Antibody variants against ribosomal protein uL22

A histidine sits near the end of a helix in large ribosomal subunit protein uL22, with glutamates before it and a cluster of aspartates just beyond. This stretch of the target is the site considered here for an antibody Fv.

Target sequence: MMEVTAKLRGAAISAQKARLVADLIRGKSVAHALNILNFSNKKAAVLVKKALESAIANAEHNNSLDVDDLKVSTIYVDEGMSLKRIMPRAKGRADRITKRTCHITVKVGV

Starting Fv: VH: QVQLVQSGAEVKKPGASVKVSCKASGYGSTSRDVHWVRQAPGQGLEWMGYINLKIGYIKYNEKFRGKATMTSDTSASTAYMELSSLRSDDTAVYYCARKLKGRLAMHYWGQGTTVTVSS VL: DIVMTQSPSTLSASVGDRVTITCKASQDINNDLAWYQQKPGKAPKLLISDATTLQSGVPSRFSGSGSGTEFTLTISSLQPDDFATYFCQQNWSWPLTFGQGTKLEIK

Backbone model:
Amino acid sequence: MMEVTAKLRGAAISAQKARLVADLIRGKSVAHALNILNFSNKKAAVLVKKALESAIANAEHNNSLDVDDLKVSTIYVDEGMSLKRIMPRAKGRADRITKRTCHITVKVGV
Amino acid sequence: QVQLVQSGAEVKKPGASVKVSCKASGYGSTSRDVHWVRQAPGQGLEWMGYINLKIGYIKYNEKFRGKATMTSDTSASTAYMELSSLRSDDTAVYYCARKLKGRLAMHYWGQGTTVTVSS
Amino acid sequence: DIVMTQSPSTLSASVGDRVTITCKASQDINNDLAWYQQKPGKAPKLLISDATTLQSGVPSRFSGSGSGTEFTLTISSLQPDDFATYFCQQNWSWPLTFGQGTKLEIK
């Protein structure tokens, strides 16, 4: 098996926003993917980078592997738990708070 | 021919910082990881961590996290290590080293940079 | 962290002697062990990788053996150029760690 996985569960970003960034790095070399993520000013890029770096760290556990040979073979985002507050007589939008989360799965391999 | 050329010796006072460089050159199937190893006077070798010259990925030995900061200049094929808040027990020779790709041992070593911290 | 313990710390020997230096790992490291030679004022030089693999240009009087937790560097017939300090290093897990060294001295 030449593919290693990391998963960032409960990332504090919507799945839609995370997917936009994930799509930019799918299939790219780790070098190219990190460059894309480092130049992005999006919040999601920080979280996707965190997941990617975890996958790199998992892959480098085998000391014989050079991390710069890795590619982002798979990346996908699942919707996570959301916290909703619903008030029957809400006076305005401030009474309704939804915090969306997602799970970012990154696989790297040679 | 693979070469690792390090910057020259440094003498520093406690509290200062120092930045050591390691320029990698030459042909070969070498790993892009540059490892840093220190040797205090009359002592053994301690692995400090590595930086990958292509992607900038860093692995620290946790003993040195906060003391050492590794950076690189990919266009110059040069790794840097900065030591902060120097103390007398930071006096050592600091080596950079590289392995062959797919291998585990350090095949190539820089000449070493002596850092002396004295009051 | 994996602790690498070398013995002896200092070894006195004469030219022509057979010498043996041992290295013990605090846990099983398979064969992920290297041996280095270091002369005063010089960087370490790789002698043996993967516990037993002699590096190019290293004299055949050097040999390595062992696996798991116990490893040996042997010099079959000591030469004047062999008086140096020898280090083992494990490559099994992070952080990478070295033995404390064995100084091989004349008599």
């Amino acid at each position: 098996m030449m593919e290693v996985t990391a998963k960032l569960r409960g990332a504090a970003i919507s799945a839609q926003k995370a997917r936009l960034v994930a799509d930019l790095i799918r299939g790219k070399s780790v070098a190219h993917a990190l460059n894309i993520l480092n130049f992005s000013n999006k919040k999601a890029a920080v979280l996707v980078k965190k997941a990617l770096e975890s996958a790199i760290a998992n892959a480098e556990h085998n000391n014989s592997l050079d991390v710069d040979d890795l590619k982002v073979s798979t990346i996908y985002v699942d919707e996570g738990m959301s916290l909703k507050r619903i008030m029957p007589r809400a006076k305005g939008r401030a009474d309704r708070i939804t915090k969306r989360t997602c799970h970012i799965t990154v696989k790297v391999g040679v | 021919q693979v070469q690792l050329v390090q910057s020259g010796a440094e003498v520093k006072k406690p509290g200062a910082s120092v930045k050591v460089s390691c320029k990698a050159s030459g042909y070969g199937s070498t790993s892009r990881d540059v490892h840093w190893v220190r040797q205090a006077p009359g002592q053994g070798l301690e692995w400090m961590g590595y930086i990958n010259l292509k992607i900038g990925y860093i692995k620290y030995n946790e003993k040195f996290r906060g003391k050492a900061t590794m950076t690189s200049d990919t266009s110059a094929s040069t790794a840097y290590m900065e030591l902060s808040s120097l103390r007398s027990d930071d006096t050592a020779v600091y080596y950079c080293a590289r392995k062959l790709k797919g291998r585990l041992a350090m095949h190539y070593w820089g000449q070493g940079t002596t850092v002396t911290v004295s009051s | 962290d994996i602790v690498m313990t070398q013995s002896p710390s200092t070894l006195s020997a004469s030219v022509g002697d057979r010498v043996t230096i041992t290295c013990k790992a605090s846990q099983d490291i398979n064969n992920d062990l290297a041996w280095y030679q270091q002369k005063p004022g010089k960087a370490p030089k790789l002698l043996i990788s993967d516990a037993t693999t002699l590096q190019s240009g290293v004299p055949s009087r050097f040999s390595g053996s062992g696996s798991g937790t116990e490893f040996t560097l042997t010099i079959s017939s000591l030469q004047p150029d062999d008086f140096a300090t020898y280090f083992c290093q494990q490559n099994w897990s992070w952080p990478l760690t070295f033995g404390q060294g064995t100084k091989l001295e004349i008599k």

That histidine is His61. Antibody residues are labelled HC (heavy chain) or LC (light chain), and unlabelled residues belong to the target. Numbering runs sequentially along each chain, not by an antibody scheme. All structures and outcomes here are computed, and none has been tested in the laboratory. Each variant is made from and compared with the current lead, initially the starting Fv.

Variant 1. Q: The starting Fv has no reliable placement on the target, so the contacts of LC Trp92 in CDR-L3 are unknown. What does LC p.Trp92Arg do? A: Predicted binding is weaker, and the substitution is dropped. The variant cannot be placed reliably either, so no contact explains the loss.

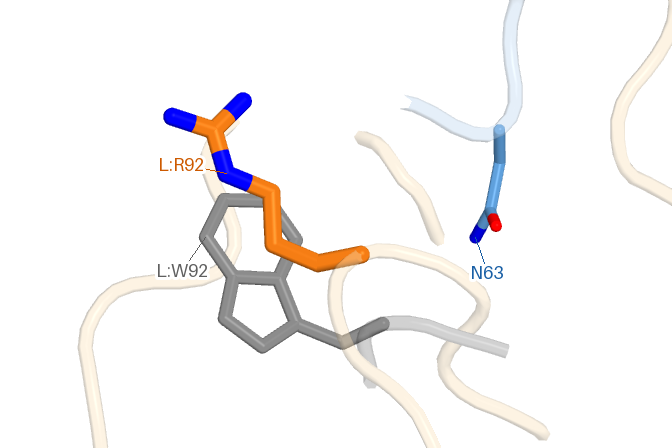
LC p.Trp92Arg near Asn63, with the old side chain gray, the new one orange and the target residue blue. The close-ups each come from a single predicted structure, whose polar contacts are dashed; a bond that most other predictions lack is treated as absent in the text.

Variant 2. Q: HC Asp33 in CDR-H1 likewise has no assignable partners. How does HC p.Asp33Pro fare? A: Computed binding goes down, so aspartate stays. Proline removes a charge and restricts the backbone, but with the pose still uncertain, neither can be blamed.

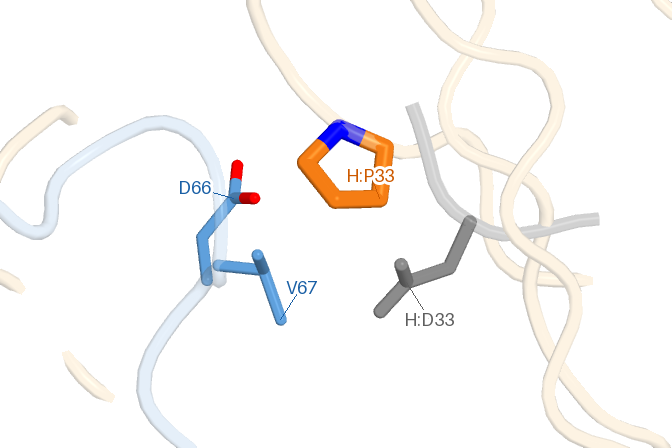
HC p.Asp33Pro with Asp66 and Val67.

Variant 3. Q: HC p.Ile55Val shortens a hydrophobic CDR-H2 side chain whose contacts are also undetermined. What follows? A: The variant is predicted to bind worse, and isoleucine is kept. Lost packing is conceivable, though neither pose is trustworthy enough to show it.

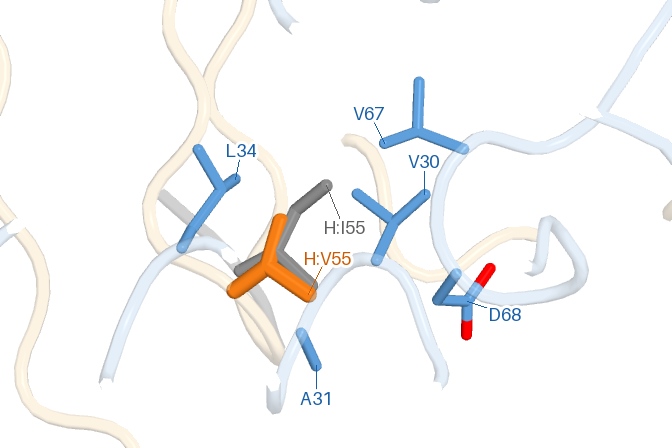
HC p.Ile55Val with Val30, Ala31, Leu34, Val67 and Asp68.

Variant 4. Q: LC Trp94 in CDR-L3 has no established contacts. What happens when LC p.Trp94Leu makes it aliphatic? A: Predicted binding is reduced, and the starting Fv remains the current lead. The complex is still poorly defined, leaving the cause open.

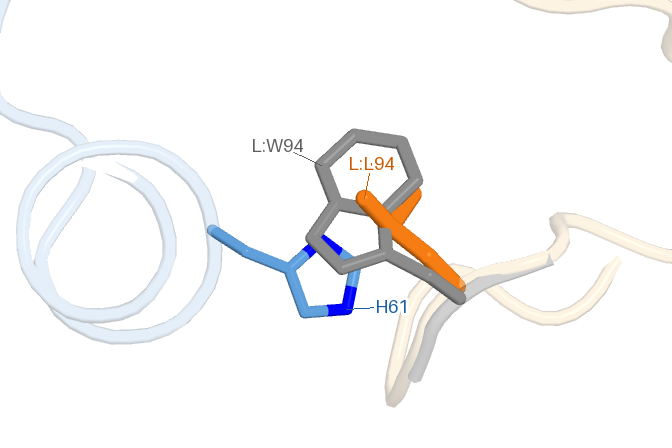
LC p.Trp94Leu near His61, with the old binder overlaid on the new pose.

Variant 5. Q: LC p.Trp94Tyr replaces the same tryptophan with a smaller aromatic bearing a hydroxyl. How does it compare? A: Predicted binding is far stronger, and this becomes the current lead. The Fv now takes a well-defined pose, with LC Tyr94 lying against Ala57, Glu60 and His61 and hydrogen bonding to Glu60. Tyrosine probably suits this helix by combining a flat ring with a well-placed donor; leucine has neither, and tryptophan is bulkier and holds its donor elsewhere.

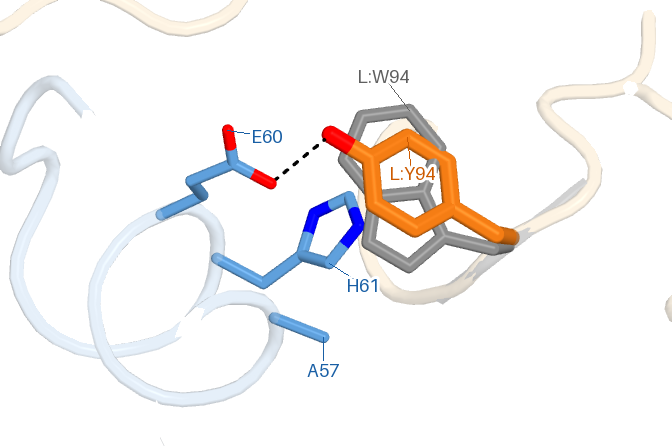
LC p.Trp94Tyr with Ala57, Glu60 and His61, the old binder overlaid on the new pose.

Variant 6. Q: LC Asn91 in CDR-L3 makes a backbone hydrogen bond to His61. What is the effect of LC p.Asn91Leu? A: Computed binding goes down sharply, and asparagine is retained. The Fv no longer settles into a dependable pose. The polar side chain may help support the loop in this particular design, but the contacts do not establish that.

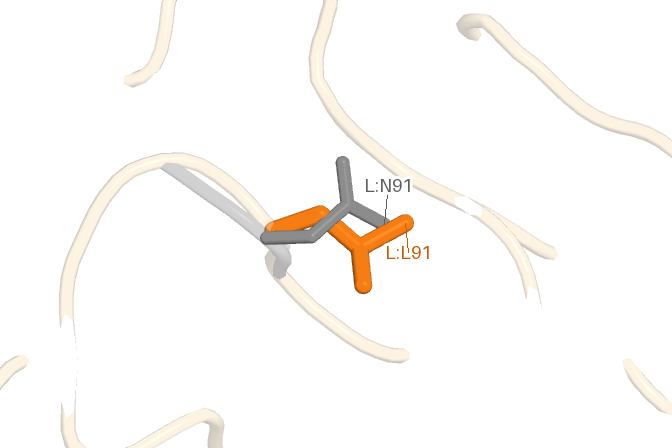
LC p.Asn91Leu, with the variant overlaid on the earlier design's pose.

Variant 7. Q: In the current lead, LC Trp92 only grazes His61. What does LC p.Trp92Arg do here? A: It is predicted to boost binding and is carried forward. LC Arg92 lightly contacts His61 and Asn62. A flexible, positive side chain may suit the polar edge of an acidic site. Given the loss in variant 1, the benefit seems to depend on LC Tyr94 establishing the pose.

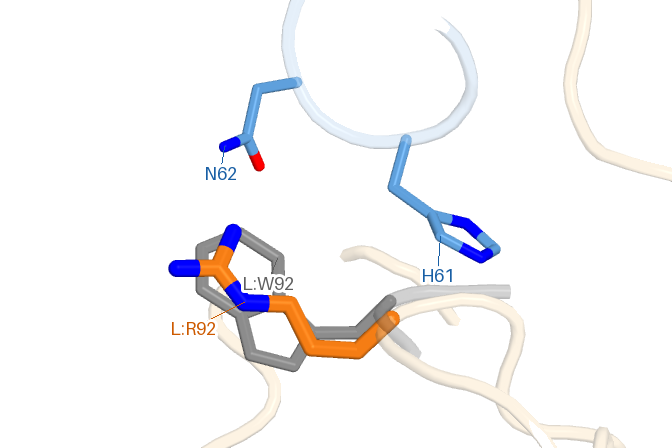
LC p.Trp92Arg with His61 and Asn62.

Variant 8. Q: With LC Arg92 beside it, LC Asn91 still makes its backbone hydrogen bond to His61. How does LC p.Asn91Leu fare in this setting? A: Predicted binding is essentially unchanged, and the current lead stands. Leucine keeps the bond, which needs no particular side chain. The contrast with variant 6 suggests that the loop is more tolerant once it carries LC Arg92.

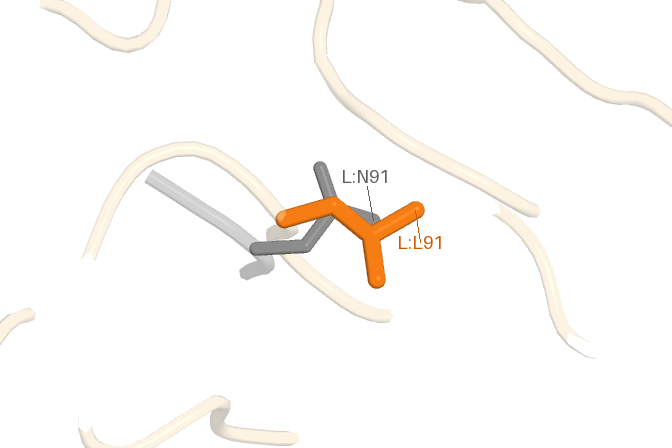
A close-up of LC p.Asn91Leu.

Variant 9. Q: LC Leu96 in CDR-L3 just brushes His61. What comes of adding a carboxylate through LC p.Leu96Asp? A: Computed binding hardly moves, and the variant is not adopted. LC Asp96 hydrogen bonds to His61, but the cost of stripping water from its charge may cancel the gain.

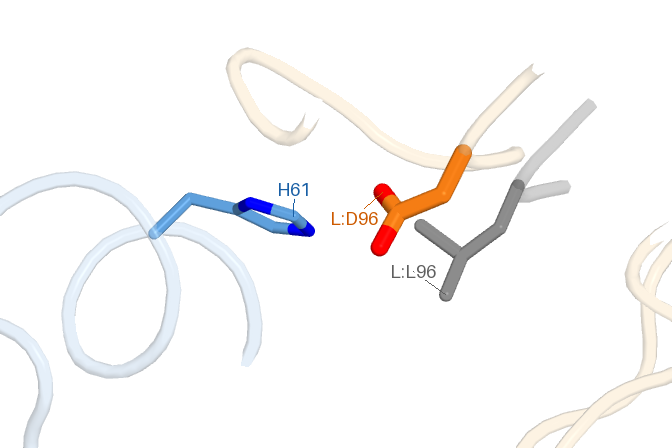
LC p.Leu96Asp with His61.

Variant 10. Q: LC Asp32 in CDR-L1 has no persistent contact with the target. What does the charge reversal LC p.Asp32Lys do? A: The variant is predicted to bind better and becomes the current lead. LC Lys32 only skims His61 and Asn62, while LC Arg92 gains a hydrogen bond to Asn62. The benefit may come from that indirect adjustment, or from a better charge match with the acidic site.

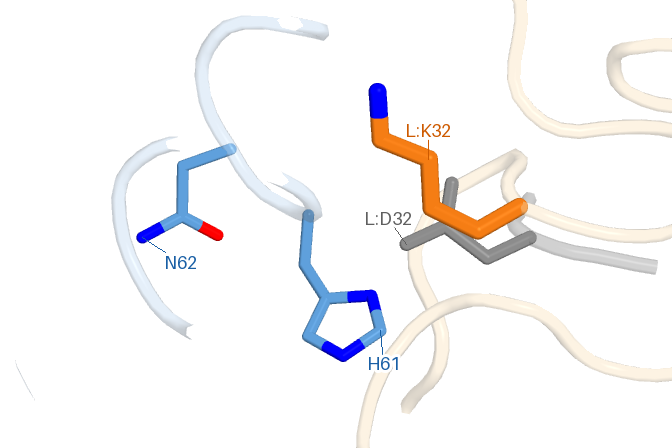
LC p.Asp32Lys with His61 and Asn62.

Variant 11. Q: With LC Lys32 in place, LC Leu96 still makes only marginal contact with His61. What does LC p.Leu96Asp give? A: Predicted binding is improved, and the substitution is kept. LC Asp96 both hydrogen bonds to His61 and rests against it, although LC Asn91 and LC Tyr94 lose their backbone hydrogen bonds to that histidine. Only LC position 32 differs from variant 9, so reversing its charge plausibly makes a new carboxylate easier to accommodate.

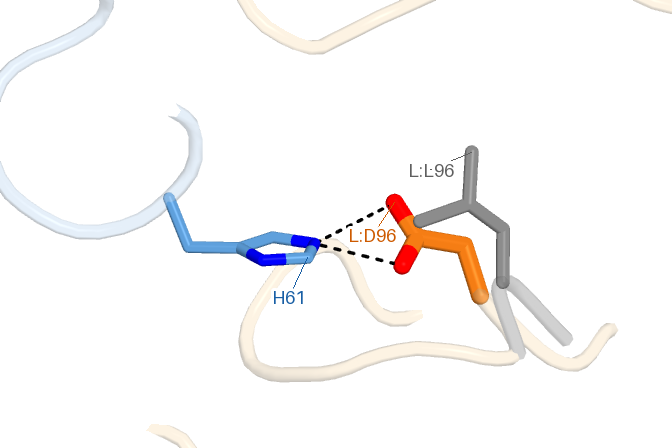
LC p.Leu96Asp beside His61.

Variant 12. Q: HC Lys101 in CDR-H3 forms salt bridges with Asp66 and Asp69. How does HC p.Lys101Arg compare? A: It is predicted to bind about equally well, so lysine stays. Arginine keeps those bridges, adds another to Asp68 and leans on Asp66. Positive charge appears to be what this aspartate cluster needs, and lysine already supplies it.

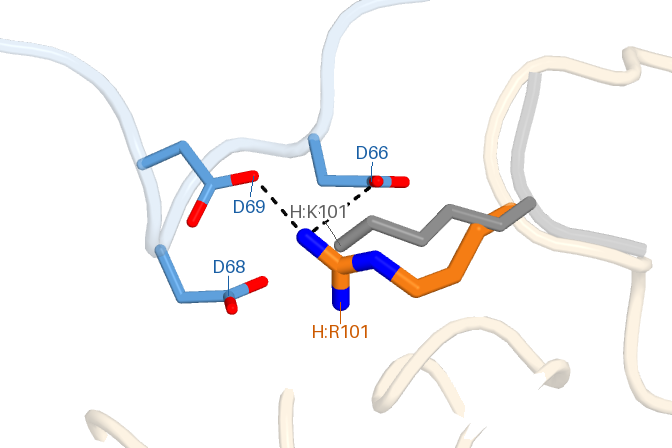
HC p.Lys101Arg with Asp66, Asp68 and Asp69.

Variant 13. Q: HC Arg32 in CDR-H1 lies against Asp68. What follows from HC p.Arg32Asn? A: Computed binding stays roughly level, and arginine is retained. Asparagine preserves the packing and hydrogen bonds to Asp68, which may offset the lost charge attraction.

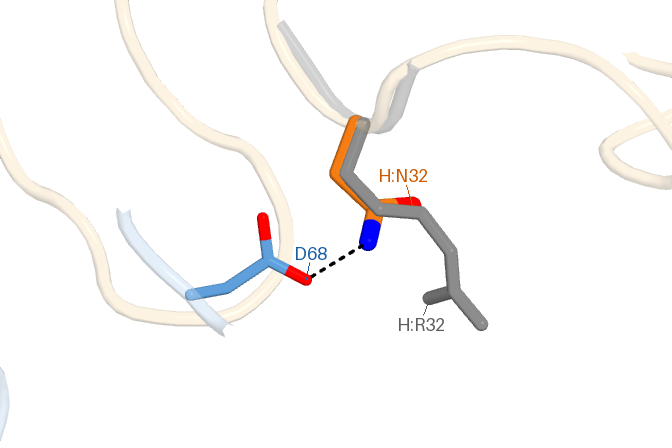
HC p.Arg32Asn with Asp68.

Variant 14. Q: HC Arg103 in CDR-H3 makes glancing contact with Ser64. What happens when HC p.Arg103Gly removes its side chain? A: Predicted binding is about the same, and the current lead holds. Glycine still grazes Ser64, while LC Asp96 loses its packing against His61. The arginine side chain seems to contribute little.

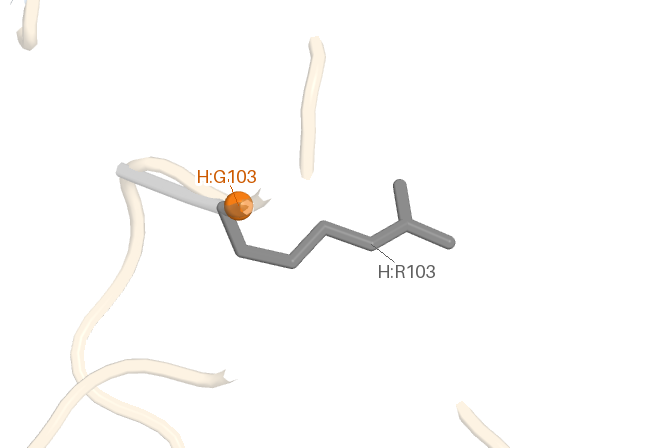
A close-up of HC p.Arg103Gly.

Variant 15. Q: HC Asn52 in CDR-H2 sits against Val67 and Asp68 and hydrogen bonds to Asp68. What does HC p.Asn52His do? A: It is predicted to diminish binding greatly and is discarded. Histidine keeps the packing but hydrogen bonds to Asp66 instead. HC Arg32 gains a salt bridge with Asp68, yet HC Ile55 loses its packing there, HC Tyr57 its hydrogen bond to Glu53, and HC Lys101 its salt bridge with Asp69. The larger ring probably shifts the surrounding loops out of register.

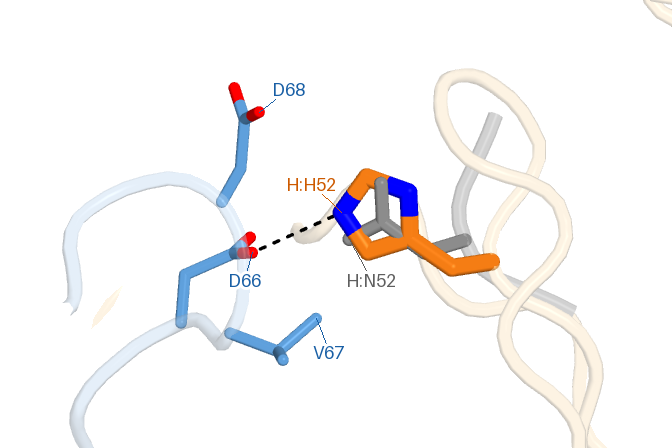
HC p.Asn52His with Asp66, Val67 and Asp68.

The best design overall is variant 11, carrying LC p.Asp32Lys + p.Trp92Arg + p.Trp94Tyr + p.Leu96Asp. It is predicted to bind far better than the starting Fv, with a confidently modelled interface.

Final Fv: VH: QVQLVQSGAEVKKPGASVKVSCKASGYGSTSRDVHWVRQAPGQGLEWMGYINLKIGYIKYNEKFRGKATMTSDTSASTAYMELSSLRSDDTAVYYCARKLKGRLAMHYWGQGTTVTVSS VL: DIVMTQSPSTLSASVGDRVTITCKASQDINNKLAWYQQKPGKAPKLLISDATTLQSGVPSRFSGSGSGTEFTLTISSLQPDDFATYFCQQNRSYPDTFGQGTKLEIK

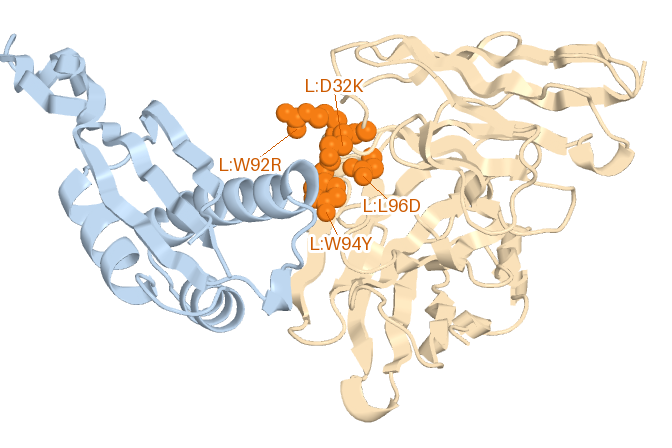
The final complex, with the target pale blue, the binder pale orange and side chains that differ from the start as orange spheres.

Against this target, the predictions favor a light chain that grips the helix around Glu60 and His61. The largest gain comes from tyrosine at LC 94, whose ring covers the helix while it hydrogen bonds to Glu60. With that in place, they favor positive side chains at LC 92 and LC 32 near Asn62, and then aspartate at LC 96 against His61.

In the modelled heavy chain, a compact amide at HC 52 engages Asp68, and either lysine or arginine at HC 101 meets the aspartate cluster. HC Ile55 and HC Tyr57 cover a hydrophobic patch formed by Ala31, Leu34, Ile56 and Val67. HC Tyr50 bonds to Glu60, the HC Gly102 backbone bonds to Ser64, and HC Leu104 rests on His61 and Ser64, though no variant tests these three.

The predictions argue against histidine at HC 52 and tryptophan or leucine at LC 94, and less firmly, given the uncertain poses, against proline at HC 33 and valine at HC 55. Leucine at LC 91 is neutral at best. Extra contacts alone do not ensure better predicted binding, and a substitution is best judged again once its neighbours have changed.